A methionine on one of the target's helices, surrounded by binder side chains, was the most distinctive residue of this site. The target was a bacterial SirA family protein, and the binder was a 120-residue nanobody, numbered here sequentially along the chain.

Target sequence: MSETFPEHWEFDDEFDGGEETCGRVIINLYTYLKPMPPGYRILLISKDPAAPYEFPAWCRMTGNALLDMSHPYYLVEYKPQLKKE

Starting nanobody: QVQLVETGGGLVQAGGSLRLSCAASGNILYIHIEGWFRQAPGKQRELVAAILIDGGTNYADSVKGRFTISRDNTKGSVYLQMNSLKPEDTAVYYCAAMILSKSGELEMYWGRGTQVTVSS

Every structure and outcome below was computed, and nothing was measured. In the starting model, which was the first baseline, the nanobody's Ile33, Phe37, Leu47, Ala50 and Met108 gathered around target Met61, while CDR2 lay against target Tyr30.

The first design, Y30S/H32Y/E105R, looked like a downgrade in predicted binding. Binder His32 had packed against target Tyr30 and hydrogen-bonded to Trp58, and binder Glu105 had bonded to Thr21. The variant could not be placed reliably, so its new contacts were unknown.

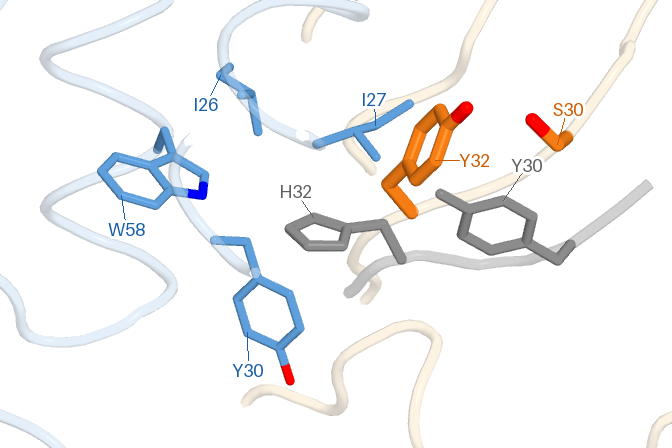
H32Y and Y30S near target Ile26, Ile27, Tyr30 and Trp58, with old side chains gray, new ones orange and target residues blue. Dashes in these pictures mark polar contacts in a single prediction; the discussion ignores those that don't recur across predictions.

Carrying Y30K/N58Y/L106H, the nanobody was predicted to underperform the baseline. It found no dependable pose. Binder Asn58 had bonded to the backbone of target Arg60 and Met61, and Leu106 had covered target Gly23, Ile26 and Ile27, a greasy patch that may suit histidine poorly.

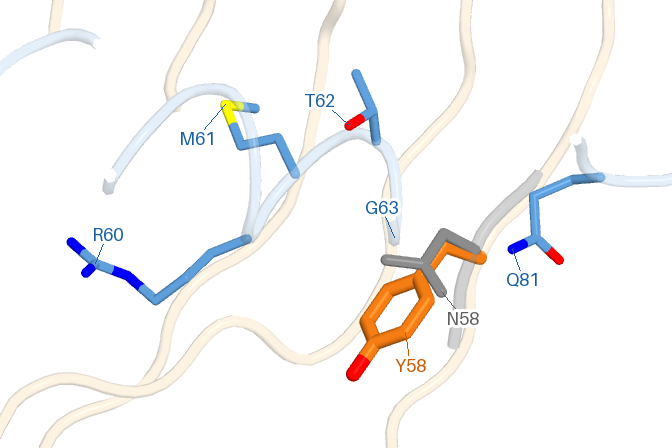
N58Y, overlaid on the baseline pose, near target Arg60, Met61 and Thr62.

With E34L/G55V/N58T/M108N, computed affinity declined. The pose was again uncertain. Threonine may have been too short for the backbone bonds of binder Asn58, and asparagine was a polar substitute for Met108, which had rested on target Met61.

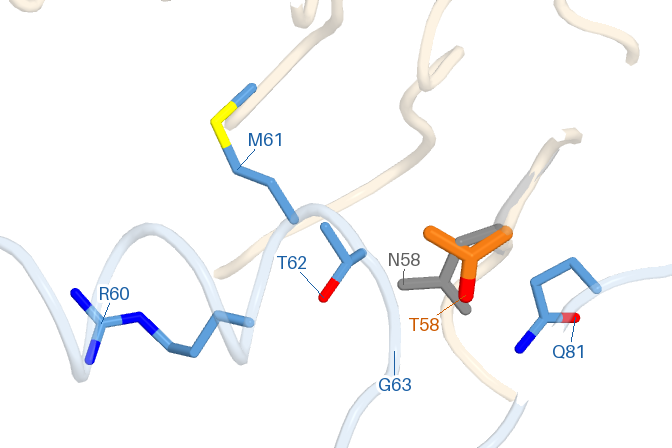
N58T, overlaid on the baseline pose, beside target Arg60, Met61 and Gln81.

Y30F/I33Y/G56L/N58Y came out as a predicted downgrade. No convincing complex formed. Tyrosines replaced binder Ile33 and Asn58, both of which had touched target Met61 and Thr62, so crowding was a plausible cause.

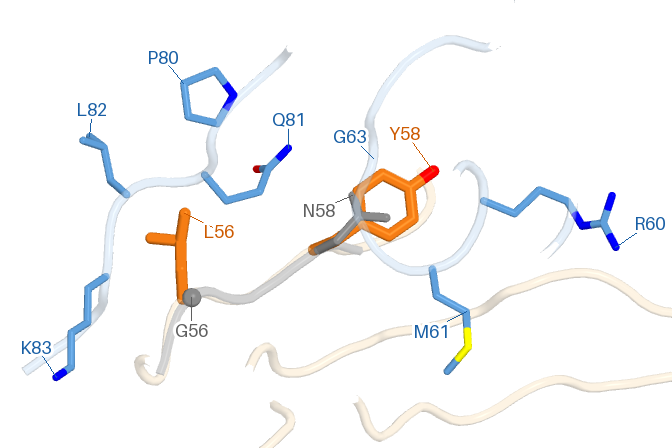
N58Y and G56L, overlaid on the baseline pose, near target Met61, Gln81 and Leu82.

The design with G55K/G56T/N58P/M98F fell short of the baseline in modelled binding. Its placement was unresolved. Proline could not donate the hydrogen bonds of binder Asn58, and a rigid ring replaced the flexible Met98 that had fitted against target Ile26 and Trp58.

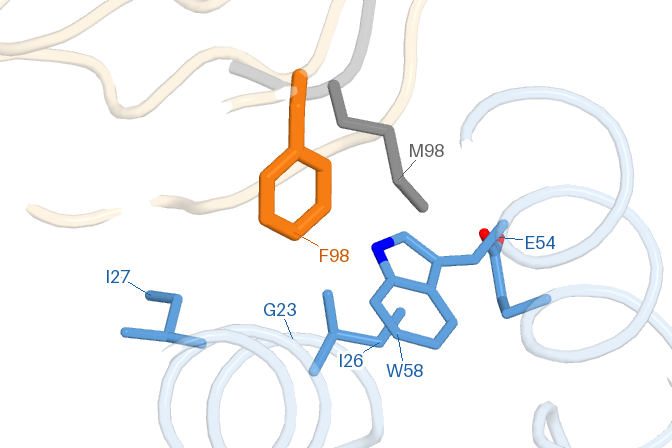
M98F, overlaid on the baseline pose, near target Ile26 and Trp58.

Predicted affinity dropped with Y30E/H32Q/G56P/N58D. This design also lacked a trustworthy pose. It removed the binder's His32 ring from beside target Trp58 and swapped Asn58 for aspartate, which cannot donate to backbone carbonyls, though either explanation was only an inference.

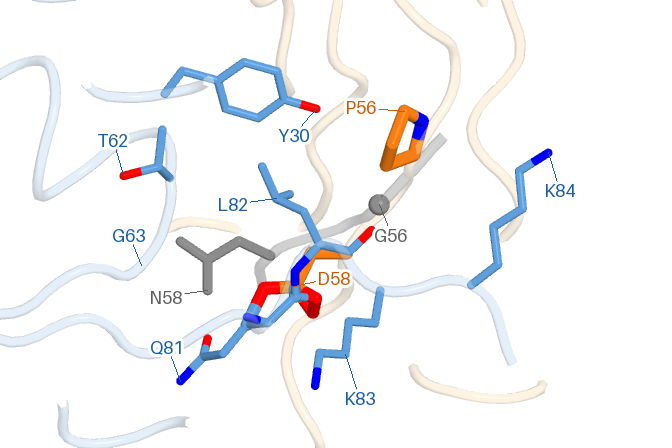
N58D and G56P near target Thr62, Gln81 and Leu82.

The single replacement D54Y was a step down in computed binding. Binder Asp54, in CDR2, had hydrogen-bonded to target Tyr30. Changing it alone left no reliable pose, suggesting that this spot needed a small polar acceptor.

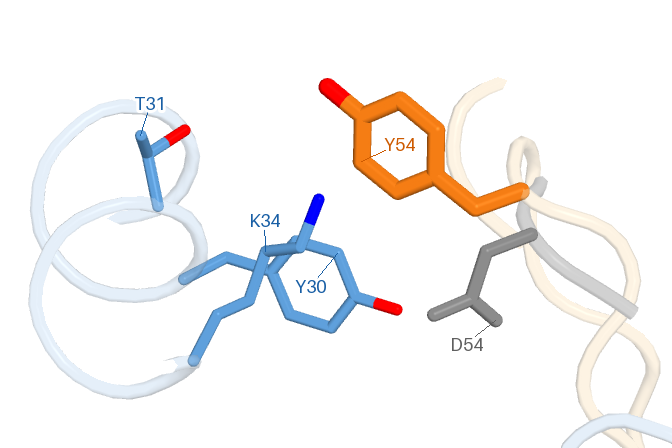
D54Y beside target Tyr30, Thr31 and Lys34.

With I33V/I53F/T57I, the nanobody was predicted to outperform the baseline. Binder Val33 kept target Met61 but let go of Thr62, and Phe53 offered an aromatic face to target Tyr30. Binder Thr57 had only grazed Gln81 and Leu82, whereas Ile57 packed against the target's terminal Glu85. No single replacement could be credited, and all three entered the baseline.

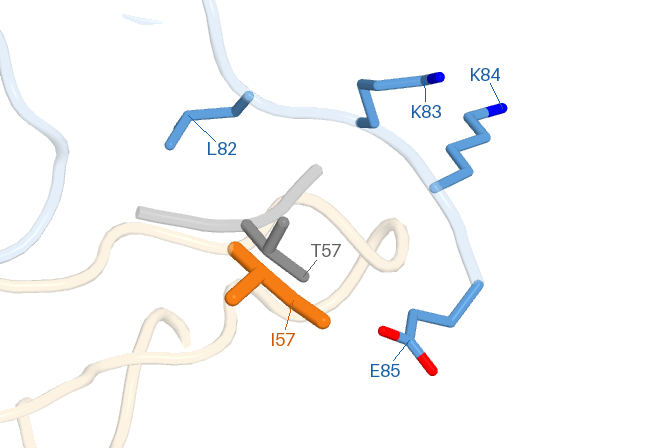
T57I near target Leu82, Lys83, Lys84 and Glu85.

With E105R alone, computed affinity improved greatly. The CDR3 glutamate had bonded to target Thr21, while the arginine lay against target Ala50 and Glu54. With target Asp48 also nearby, a positive charge probably suited this acidic corner better. Binder Met98 gained Ala57 and Met61, and Leu100 gained Gly23, although Leu106 lost Gly23 and Ile27 and Asn58 lost its Arg60 bond. This replacement, earlier part of an unsuccessful combination, was carried forward.

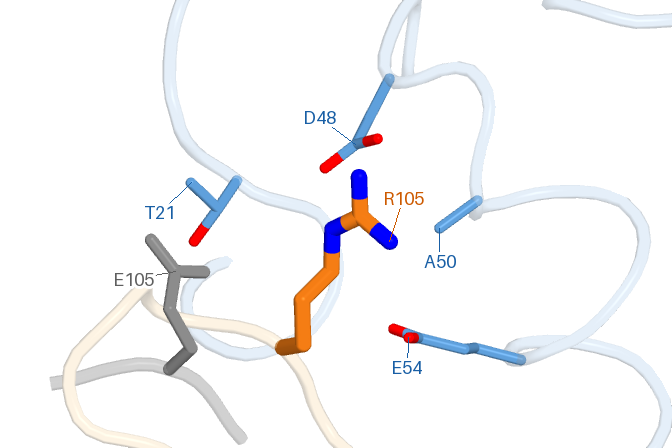
E105R among target Thr21, Asp48, Ala50 and Glu54.

Y30N/E34L/Y59A/L106F looked like a severe downgrade in the model. Binder Phe106 spread beyond the leucine's Ile26 contact onto target Gly23, Ile27 and Trp58. However, binder position 30 lost its packing on Ile27, and His32 shifted from target Tyr30 to Ile27. Broader CDR3 packing evidently did not compensate.

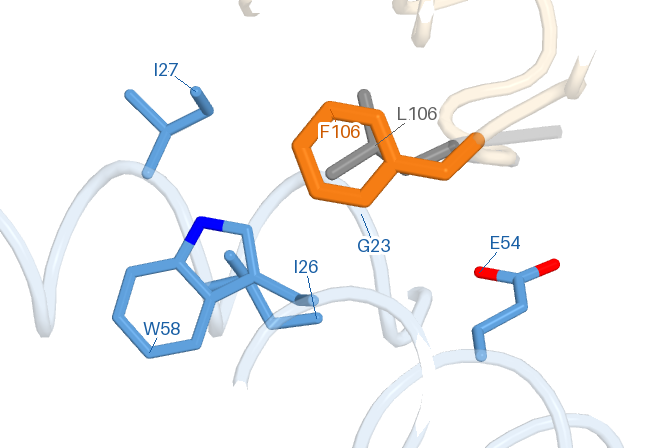
L106F against target Gly23, Ile26, Ile27 and Trp58.

Bearing A50L/L52F/G55N, the nanobody was predicted to bind far less well. Binder Leu50 added target Thr62 to the alanine's Met61 contact, while Phe52 kept target Tyr30 and Thr62 but lost Gln81. Binder Asn58 lost its hold on Met61 and Thr62, perhaps displaced by the added bulk.

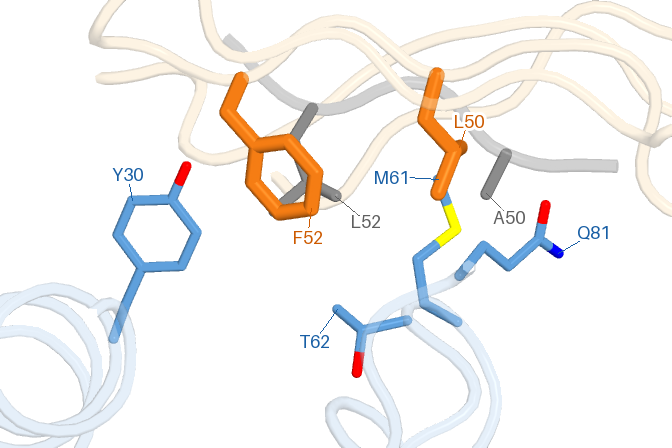
L52F and A50L near target Tyr30, Met61, Thr62 and Gln81.

Modelled affinity fell sharply with L52Q/A96V/E107A. Binder Leu52 had spanned target Tyr30, Thr62 and Gln81, but the polar glutamine kept only Thr62. Binder Val96 reached target Met61 while Met98 left Ala57 and Met61 for Ile26, possibly because the two competed for space.

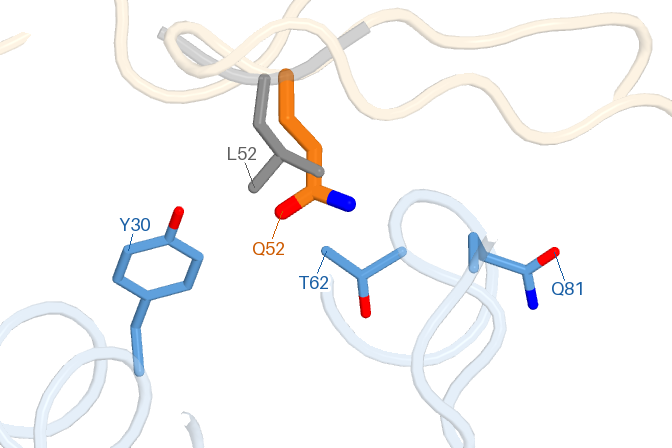
L52Q near target Tyr30, Thr62 and Gln81.

E34L/N58Y/L100R/L106H was a large predicted downgrade. No credible pose emerged. Binder Leu100 and Leu106 had together covered target Gly23, Ile26 and Ile27, a surface unlikely to welcome charged or polar groups, and the Asn58 amide was gone too.

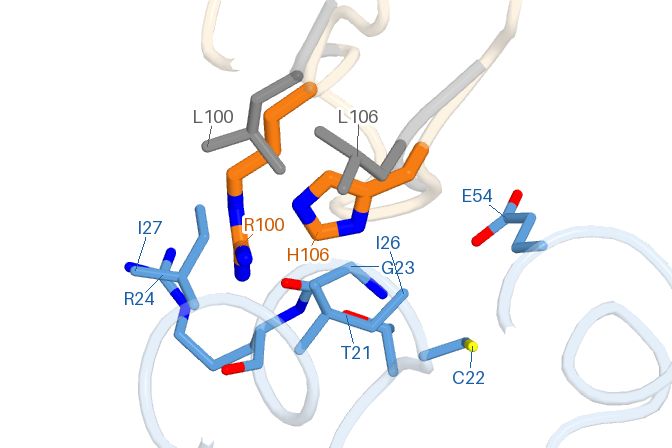
L106H and L100R, overlaid on the baseline pose, near target Gly23, Ile26 and Ile27.

The L52F/F53Y/N58L/E107H design trailed the baseline badly in computed binding. The rings at binder positions 52 and 53 kept their predecessors' partners. His107 gained a hydrogen bond to target Glu54, and Arg105 a salt bridge to Asp48. Against that, Leu58 could not bond to the backbone of target Met61, and binder Ala50 and Met98 lost that methionine, which may have mattered more.

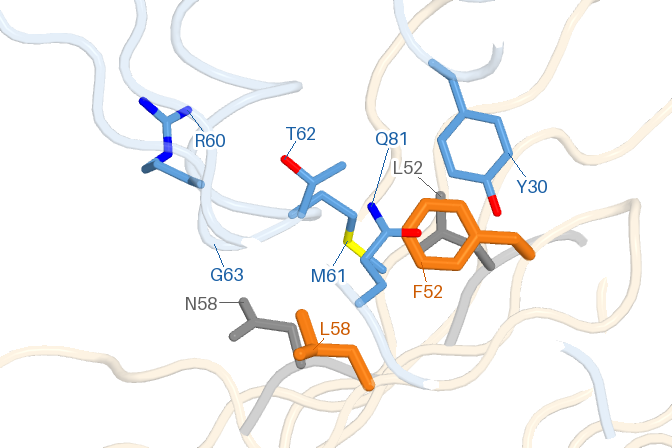
L52F and N58L near target Tyr30, Met61, Thr62 and Gln81.

On its own, L52F lowered predicted affinity. The phenylalanine touched target Tyr30, Thr62 and Gln81 just as the leucine had, so the contacts did not explain the decline.

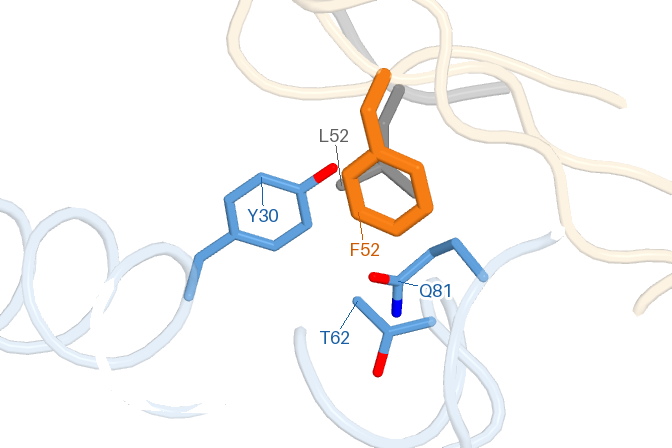
L52F beside target Tyr30, Thr62 and Gln81.

H32L/D54L/G55D/N58S looked like a major downgrade in silico. The complex could not be modelled with confidence. Leucines could not reproduce the bond from binder His32 to target Trp58, or those from binder Asp54 to target Tyr30 and, by now, Lys34. Serine also shortened the reach of position 58.

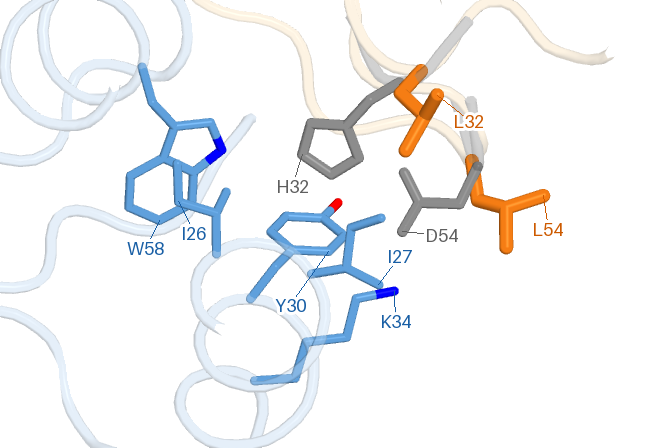
D54L and H32L, overlaid on the baseline pose, near target Tyr30, Lys34 and Trp58.

With H32Y/L52F/L100I/M108E, the nanobody surpassed the baseline in predicted binding. Binder Tyr32 gave up the histidine's packing on target Tyr30 but still bonded to Trp58, packed on Trp58 and Ile26, and bonded to the Ile26 backbone. Ile100 added target Ile26 to Gly23 and Ile27. Glu108 retained target Met61, reached Ala57 and formed a salt bridge with Arg60. Binder Asn58 moved its backbone bond from Met61 to Thr62, and Tyr59 bonded through its backbone to Lys79.

Phe52 kept the same partners and had been unfavorable alone, so the gain probably arose from the others or the combination. All four replacements joined the baseline.

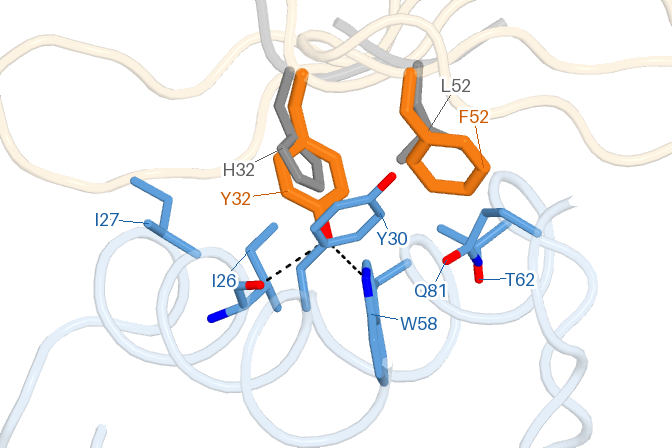
H32Y and L52F near target Ile26, Tyr30, Trp58 and Thr62.

Computed affinity declined steeply with Y32N/N58A/Y59V/G104L. Binder Leu104 kept the glycine's backbone bond to target Gly23, added one to Thr21 and packed on Gly23 and Arg24. Yet the shorter Asn32, Ala58 and Val59 only brushed target Trp58, Thr62 and Leu82, respectively, and their lost hydrogen bonds and packing probably outweighed that gain.

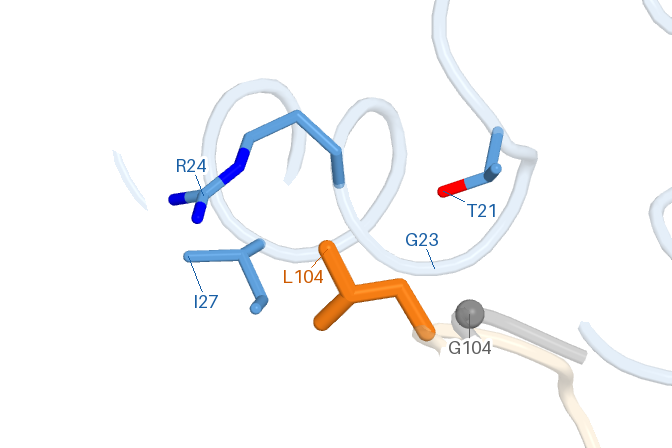
G104L near target Thr21, Gly23, Arg24 and Ile27.

The best design overall therefore carried H32Y/I33V/L52F/I53F/T57I/L100I/E105R/M108E. It had a confidently modelled interface and was predicted to bind far better than the starting nanobody.

Final nanobody: QVQLVETGGGLVQAGGSLRLSCAASGNILYIYVEGWFRQAPGKQRELVAAIFFDGGINYADSVKGRFTISRDNTKGSVYLQMNSLKPEDTAVYYCAAMIISKSGRLEEYWGRGTQVTVSS

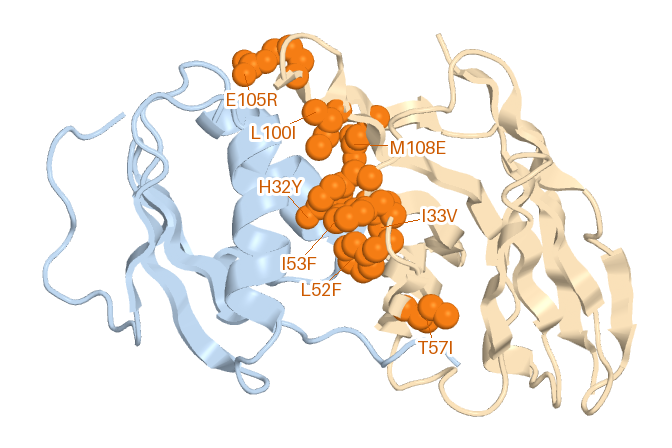
The final complex, with the target pale blue, the binder pale orange and side chains that differ from the start as orange spheres.

The predictions favored a nonpolar core with well-placed polar groups around it. Target Met61 was enclosed by binder Val33, Phe37, Ala96 and Met98, and the Gly23, Ile26 and Ile27 patch took aliphatic side chains at binder positions 100 and 106. Target Trp58 suited a hydrogen-bonding ring at position 32, and target Tyr30 suited hydrophobic residues at 52 and 53.

Around that core, the clearest preference was for arginine at binder position 105, which finally paired with target Asp48 and Glu54. The predictions also favored aspartate at 54, facing target Tyr30 and Lys34, and, less certainly, glutamate at 108, facing Arg60. Binder Asn58, bonded to the target backbone, appeared worth keeping, since every design replacing it fared worse, though none changed it alone. The things to avoid were extra bulk around target Met61, polar groups on the isoleucine patch, and added packing bought at the cost of existing hydrogen bonds.